# Fitting a nanobody to a polar face of an archaeal cupin

A surface rich in charged and polar groups is already well served by water, and a binder must repay every solvent interaction it displaces. The site considered here, on a cupin domain-containing protein from Archaea, poses this problem across strands and loops that mix acidic and basic side chains.

Target sequence: MKIINMRDLKEVSSSGERGQVIIIDCINEKDIVLGVREIGPNSMAPKRPHHHPLRQAMFVIEGTGFVTNGIERYRFKPGDFIVIDTNEEHYFESEGERVKMIEVRFP

Starting nanobody: QVQLQESGGGSVQAGGSLTLSCAASGYTFSSYRMGWFRQAPGKENEGVAAISKDEGGTTYADSVKGRFTISRDNAKDTVYLRMNSLKPEDTAIYYCASTRGTPYDRRDWEYWGQGTQVTVSS

Co-folded model of the target and the binder:
């Protein structure tokens, strides 16, 4: 058993279409990812629509914004789970505050 | 001049199938995302399906998942919507659309066809 604080994990900064995304992974393996994603206020990320063959879910810890699959735009708030289908294009837009989410990818 | 031309609409009984086609011209088709939208009587225009430039990314409205399949043929500048297990609720005018940029919703789609009617009877 291990207990790992996110402050002890590596932070990777990635540019969105607008603003930055902070990426903090606890687990990043071939078929499983568990990490934290932080999107600054008034930001859009990733820079291009994103899709992948794994199943994905996000859990919103703080902040509000929108997620889109290119044809529909959905508002999210703290406490929301965002379930993304295999190969579904998706990207996020934050509002006036930072968005913090947990990301899980799995088979 | 960019043109999108839908075809393949018509009337079908519930449970039936139709395949819509949209022929594109006047631009470099392979550089654009393609999508299908629909508008039922008394309802707002809603997204149905979209496909990325490289065909690897697909999106479906929840109401059509498992029943509809979007595909594209970049050699023929054509996008398709194969619609199976049709329901009366699928009755709408279906529009082909395309965009080069990153669309957030229907307002970000640049080019639109004239629409083709699909009618599904009980």
């Amino acid at each position: 058993m291990k207990i790992i604080n996110m402050r002890d994990l590596k932070e990777v900064s990635s540019s969105g279409e607008r603003g930055q995304v902070i990426i903090i992974d606890c687990i990043n393996e071939k078929d499983i990812v568990l990490g934290v994603r932080e999107i600054g206020p008034n930001s859009m990320a990733p820079k291009r629509p994103h899709h992948h063959p794994l199943r994905q879910a996000m859990f919103v810890i703080e902040g509000t914004g929108f997620v889109t699959n290119g044809i529909e735009r959905y508002r999210f708030k703290p406490g929301d789970f965002i379930v993304i289908d295999t190969n579904e294009e998706h990207y996020f837009e934050s509002e006036g505050e930072r968005v913090k989410m947990i990301e899980v990818r799995f088979p | 001049q960019v043109q999108l031309q839908e075809s393949g609409g018509g009337s079908v009984q519930a449970g039936g199938s139709l395949t819509l086609s949209c022929a594109a011209s006047g631009y470099t088709f392979s550089s654009y995302r393609m999508g299908w939208f629909r508008q039922a009587p008394g309802k707002e225009n809603e997204g149905v399906a979209a496909i990325s430039k490289d065909e690897g990314g697909t999106t479906y409205a929840d109401s059509v998942k498992g029943r509809f399949t979007i595909s594209r043929d970049n050699a023929k500048d054509t996008v398709y919507l194969r619609m199976n297990s049709l329901k009366p609720e699928d009755t709408a005018i279906y529009y082909c659309a395309s965009t080069r940029g990153t669309p957030y919703d229907r307002r970000d789609w640049e080019y639109w066809g004239q629409g083709t009617q699909v009618t599904v009877s009980s």

Numbering runs sequentially along each chain and follows no antibody scheme. All structures and outcomes are computed, not measured, with each effect resting on how a predicted interface is rated. Each candidate is built from the working design, the best so far, and compared with it.

## The nanobody's three binding loops

The first candidate combines G56N/T59H in CDR2 with W109H in CDR3. The starting nanobody has no reliable placement on the target, so the old residues have no known partners. The candidate underperforms in silico, and its own placement is equally uncertain.

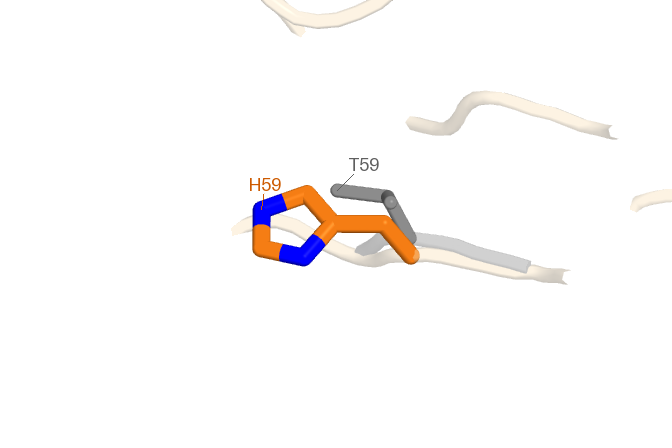
T59H, with the old binder laid onto the new pose, the old side chain gray and the new one orange; target residues, blue in these close-ups, are too distant to appear. Here and below, any dashes link polar atoms that lie close in one sampled model; the discussion ignores those that don't recur across predictions.

A50W/T102F puts aromatic rings in place of small side chains in CDR2 and CDR3. The pair is predicted to impair binding, and the added bulk yields no defined complex.

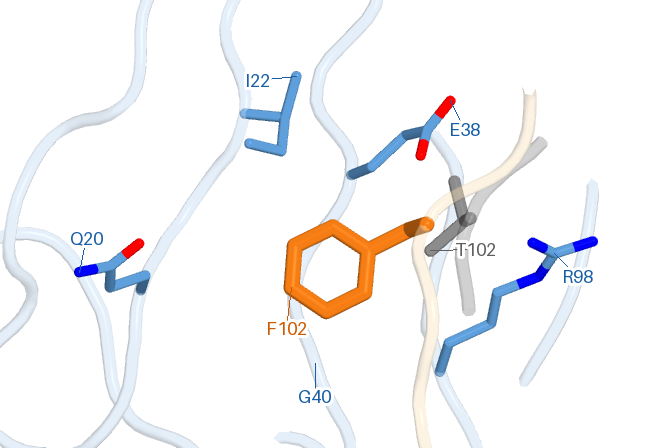
T102F near target Q20, I22, E38 and R98, with the old binder laid onto the new pose.

R33E/D105S reverses a charge in CDR1 and removes one from CDR3. This candidate also underperforms in silico, with no dependable contacts to explain why.

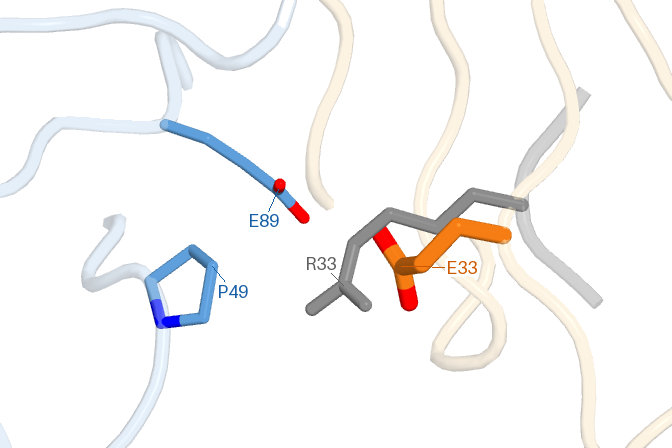
R33E near target P49 and E89.

R33W/T59L makes CDR1 and CDR2 more hydrophobic. Predicted binding is impaired, and the nanobody's orientation remains unresolved.

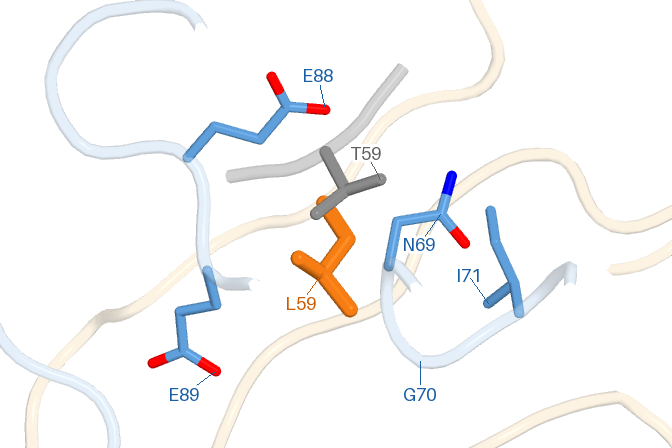
T59L near target N69, I71, E88 and E89.

G57K/T59L pairs the same leucine with a new positive charge in CDR2. It falls behind the starting sequence in silico and again lacks a credible placement.

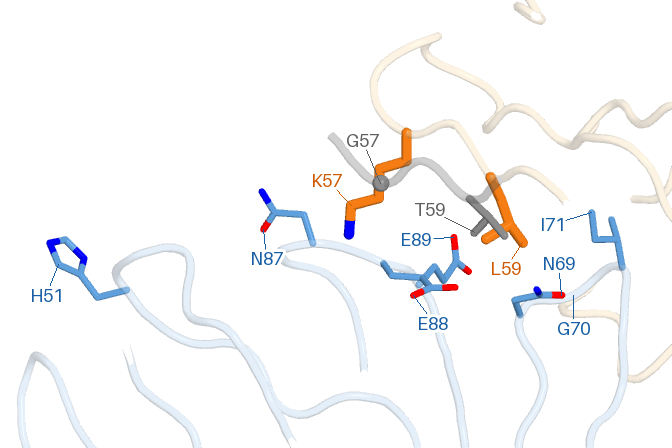
G57K/T59L near target H51, I71, N87 and E89.

S52R/T102I adds an arginine to CDR2 and replaces a CDR3 hydroxyl with hydrocarbon. The changes are predicted to impair binding, for reasons the uncertain structure cannot reveal.

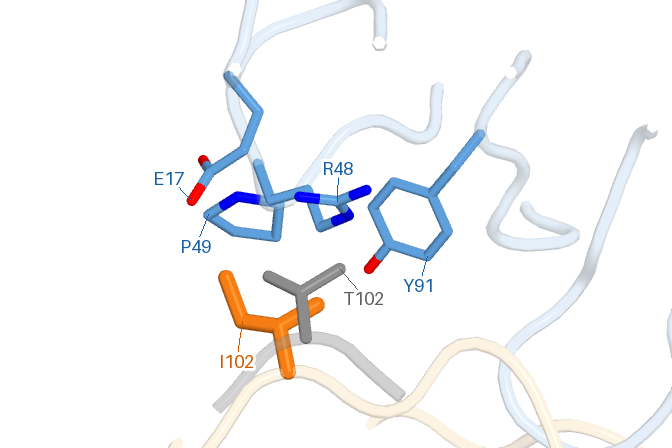
T102I near target E17, R48, P49 and Y91.

T58R/Y104R introduces arginine into both CDR2 and CDR3 of the starting sequence. It outperforms that sequence by a wide margin in silico and becomes the working design, now with a defined pose. Binder R58 forms a main-chain hydrogen bond with target N87. Binder R104 makes a backbone hydrogen bond to target T68, lies against Y91 and E93, and forms a salt bridge with E93 despite the nearby positive charge of target R73. Arginine's reach and charge plausibly suit this patch, although the two changes cannot be credited separately.

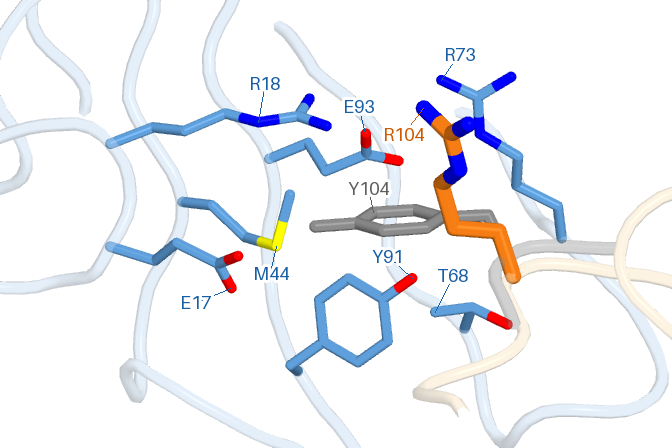
Y104R among target M44, T68, R73, Y91 and E93.

## CDR3 and the target surface around R48 and G70

In G56A/P103S/R107D, the outgoing glycine only grazes target H51 and N87, the proline rests on target G70, and the arginine sits near the similarly charged target R73. The combination is predicted to impair binding. A56 remains peripheral, S103 hydrogen-bonds to the G70 backbone, and D107 finds no lasting partner. Binder T102 trades target P49 for E17 and R48, while binder K65 and R104 lose contact with target D85 and Y91, respectively. Relieving an apparent repulsion and adding hydrogen bonds seem not to compensate for the disturbed fit.

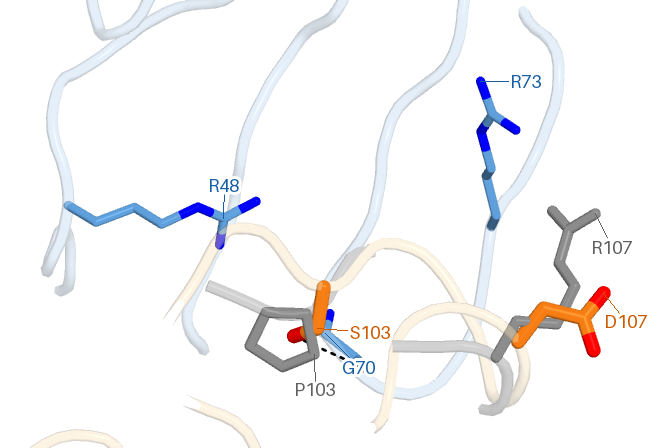
P103S/R107D near target R48, G70 and R73.

R33F/T102A replaces a CDR1 arginine that forms a salt bridge with target E89 and a CDR3 threonine that lies against target P49 and Y91. The candidate strongly outperforms the working design in silico, and both changes are kept. F33 makes only glancing contact with P49 and E89, while A102 settles against target R48 and P49 with a backbone hydrogen bond to R48. Binder R104 gives up Y91 and the E93 salt bridge and moves away from target R73. It now lies along R48, despite their shared charge, and bonds backbone to backbone with target N69. The smaller residue at 102 may let CDR3 sit closer, though the contribution of F33 is not separable.

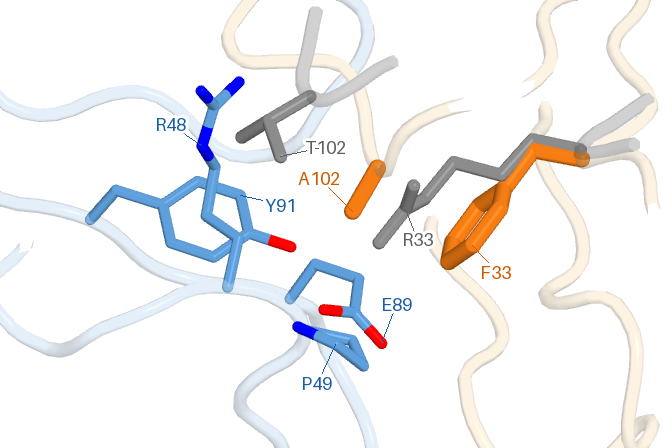
R33F/T102A near target R48, P49, E89 and Y91.

F33W/G56I/R104F alters two lightly engaged residues and a central one: R104 lies across target M44, R48 and T68 and makes backbone hydrogen bonds to T68, N69 and G70. Predicted binding is severely impaired. W33 leans on target E89, and I56 still only skims H51 and N87. F104 keeps the T68 and G70 bonds and reaches Y91, but loses M44, R48 and N69. Binder G57, R107 and D108 also lose their interactions with target H51, R73 and R48, respectively. A rigid ring may be unable to follow the surface as arginine does.

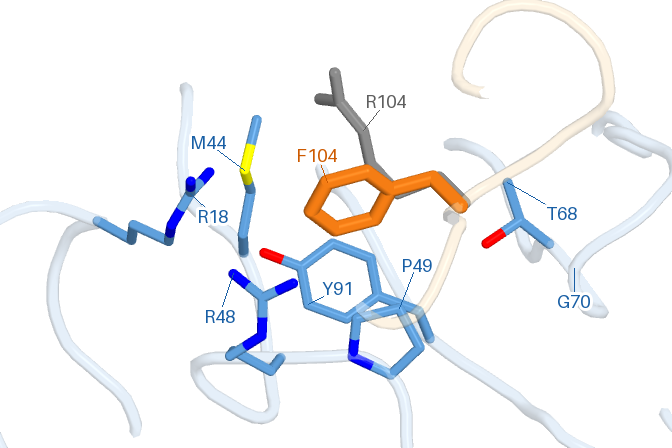
R104F among target M44, R48, T68, G70 and Y91.

R104Q/D108Y replaces the same arginine along with the aspartate that forms a salt bridge with target R48. This candidate underperforms heavily in silico. Q104 merely brushes target R48, T68 and G70, and Y108 has no persistent partner. Binder A102, D105 and R107 slip off target P49, E72 and R73. Losing both the long side chain and the charge pair probably loosens much of CDR3.

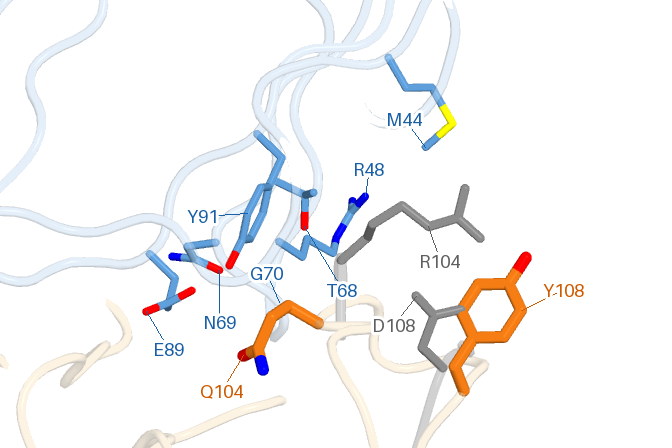
R104Q/D108Y near target M44, R48, T68 and G70.

## Main-chain contacts in CDR2 and CDR3

A50V/G57E/R58K acts entirely on CDR2, where A50 lightly meets target I71, G57 makes a backbone hydrogen bond to target H51, and R58 pairs with the main chain of target N87. The changes are predicted to impair binding greatly, and the pose becomes unreliable. Glycine may permit a backbone shape that glutamate disfavors, but any of the three could be responsible.

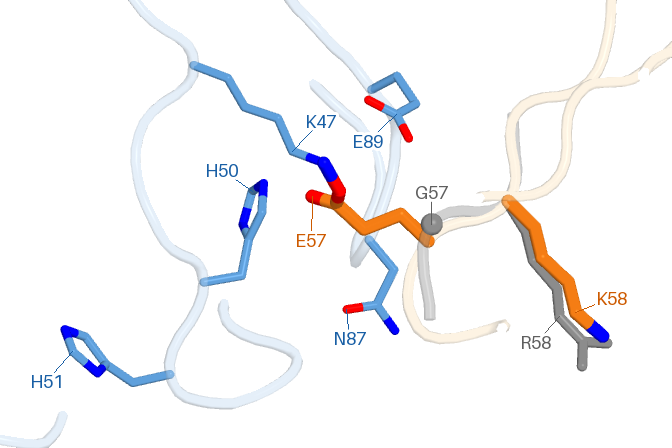
G57E/R58K near target K47, H50, H51, N87 and E89.

G56A/P103A substitutes alanine for the glycine at the fringe of target H51 and N87 and for the proline on target G70. It underperforms in silico. Both alanines preserve their predecessors' contacts, although binder D105 separates from target E72. The contacts explain little here; proline's restraint on the loop may matter.

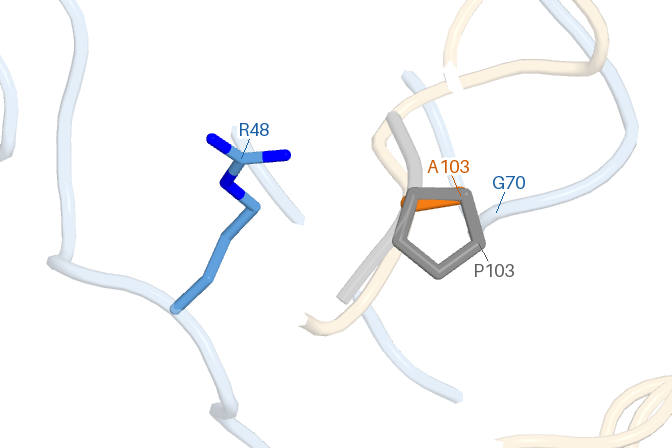
P103A near target R48 and G70.

P103Y/R106S exchanges that proline for a large aromatic residue and shortens an arginine that just reaches target G70 and I71. A large impairment of binding is predicted, with no trustworthy complex remaining. Tyrosine may both crowd the approach to G70 and relax the loop, though its effect is not isolated.

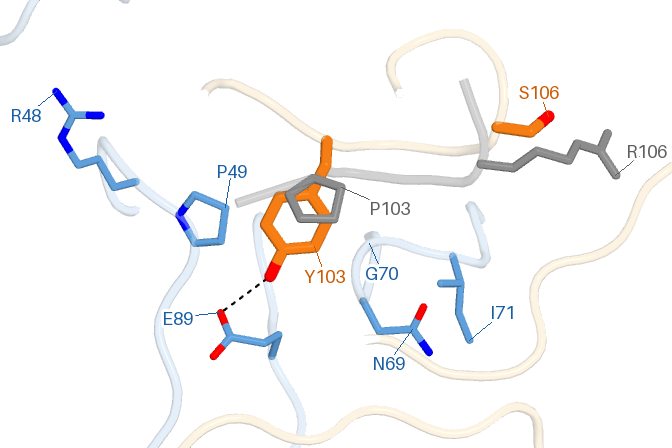
P103Y/R106S near target R48, N69, G70 and I71.

G57Y/P103E/R104N changes the glycine bonded to target H51, the proline on G70 and the arginine spanning M44, R48 and T68. The candidate trails far behind in silico and cannot be placed reliably. Disturbing both loops at once probably removes too much support.

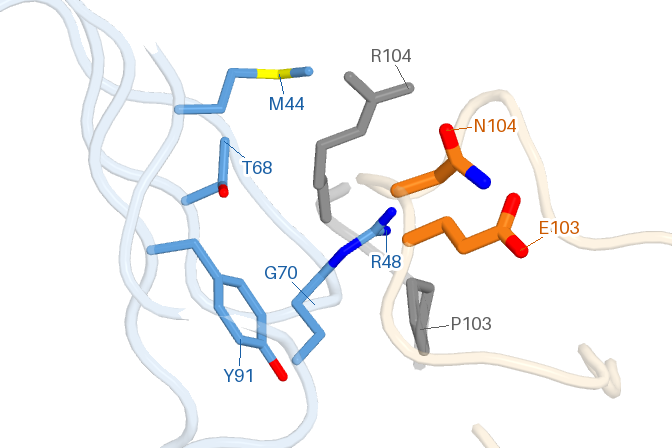
P103E/R104N near target M44, R48, T68 and G70, with the variant laid onto the earlier design's pose.

G57T/A102D/P103N revisits the same glycine and proline and puts an acid in place of the alanine against target R48 and P49. It too is predicted to impair binding sharply, leaving the orientation undefined. Aspartate might seem a natural partner for R48, but this close approach may leave little room for a charged group, and the other changes could equally be at fault.

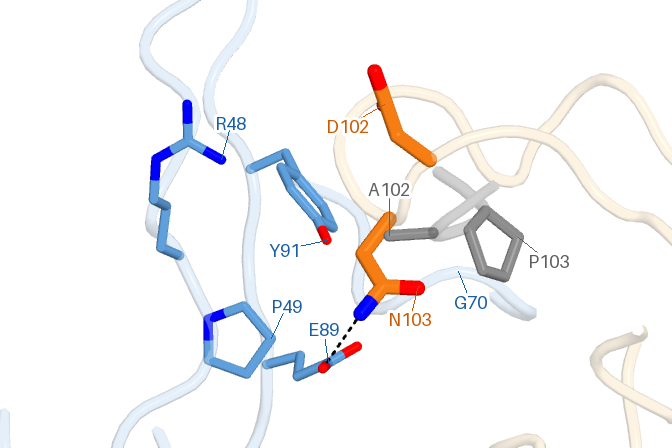
A102D/P103N near target R48, P49, G70 and Y91.

## CDR2 and the target surface around H51 and E89

S52N/G56I/R100K changes a serine at the margin of target H51 and E89, the glycine near H51 and N87, and a CDR3 arginine with no consistent partner. It is predicted to improve binding and becomes the working design. N52 hydrogen-bonds to E89, I56 fits against H51 and N87, and K100 remains unengaged. Binder D54 gains a hydrogen bond to H51, while binder T59 loses one to the E89 backbone. The larger CDR2 side chains appear to close gaps at the rim. Since G56I also appeared in a much poorer candidate, any benefit from it likely depends on context.

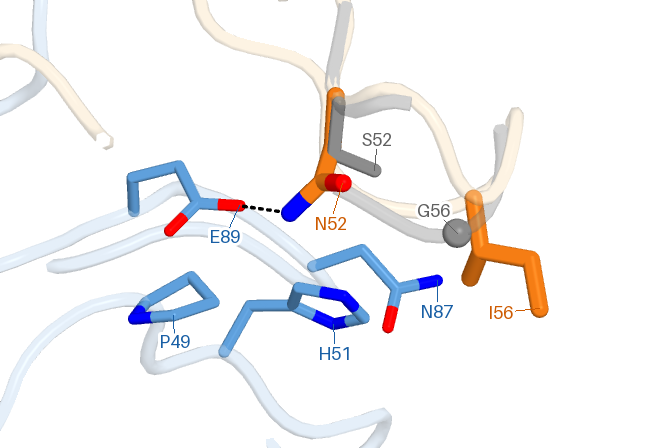
S52N/G56I near target P49, H51, N87 and E89.

N52S/A102T restores two starting residues, replacing the asparagine bonded to target E89 and the alanine against target R48 and P49. It underperforms by a wide margin in silico. S52 loses the hydrogen bond, T102 retains alanine's contacts, and binder F33 presses more closely on E89. The missing bond is the clearest explanation, although threonine's branching may also hinder the fit.

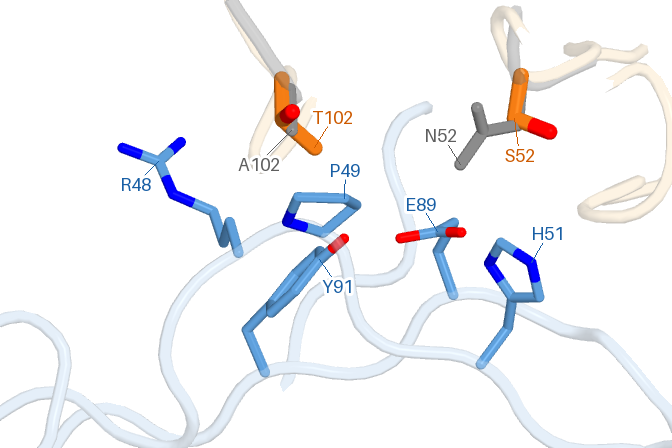
N52S/A102T near target R48, P49, H51 and E89.

## The interface as a whole

The best design carries R33F/S52N/G56I/T58R/R100K/T102A/Y104R. It far outperforms the starting nanobody in silico and has a confidently predicted interface.

Final nanobody: QVQLQESGGGSVQAGGSLTLSCAASGYTFSSYFMGWFRQAPGKENEGVAAINKDEIGRTYADSVKGRFTISRDNAKDTVYLRMNSLKPEDTAIYYCASTKGAPRDRRDWEYWGQGTQVTVSS

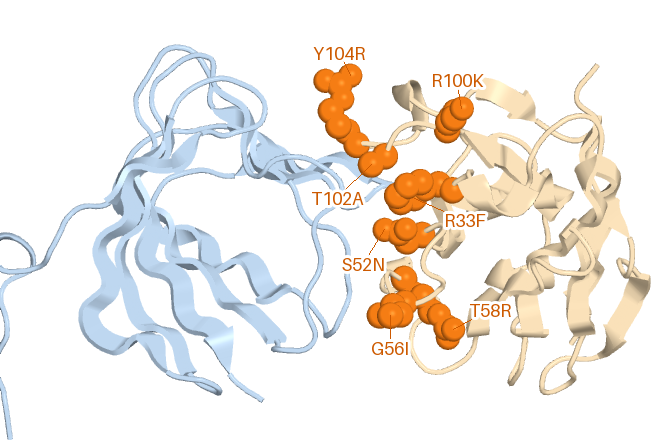
The final complex, with the target pale blue, the binder pale orange and side chains that differ from the start as orange spheres.

The predictions favor a CDR3 that sits close enough to make backbone hydrogen bonds with target R48, T68, N69 and G70. This means a small alanine at binder position 102, proline at 103 and a long, flexible arginine at 104, which in the final model again forms a salt bridge with target E93. Binder D108 supplies an acid for target R48, D105 and R107 lie against the surface around R73, and W109 hydrogen-bonds to the G70 backbone.

In CDR2, the favored arrangement has hydrogen-bonding N52 and D54 facing target E89 and H51, hydrophobic I56 against H51 and N87, glycine at 57, and the R58 backbone paired with N87. Around these loops, binder F33 and F37 cover target P49 and I71, T59 meets N69, I71 and E88, and K65 pairs with D85.

Because every candidate combines changes, these preferences are inferences about sets of residues. The predictions argue against replacing G57, P103 or R104, enlarging A102, or giving up the N52 hydrogen bond and D108 salt bridge. They also caution against designing by charge alone, since the best model holds binder R104 and R107 beside target arginines.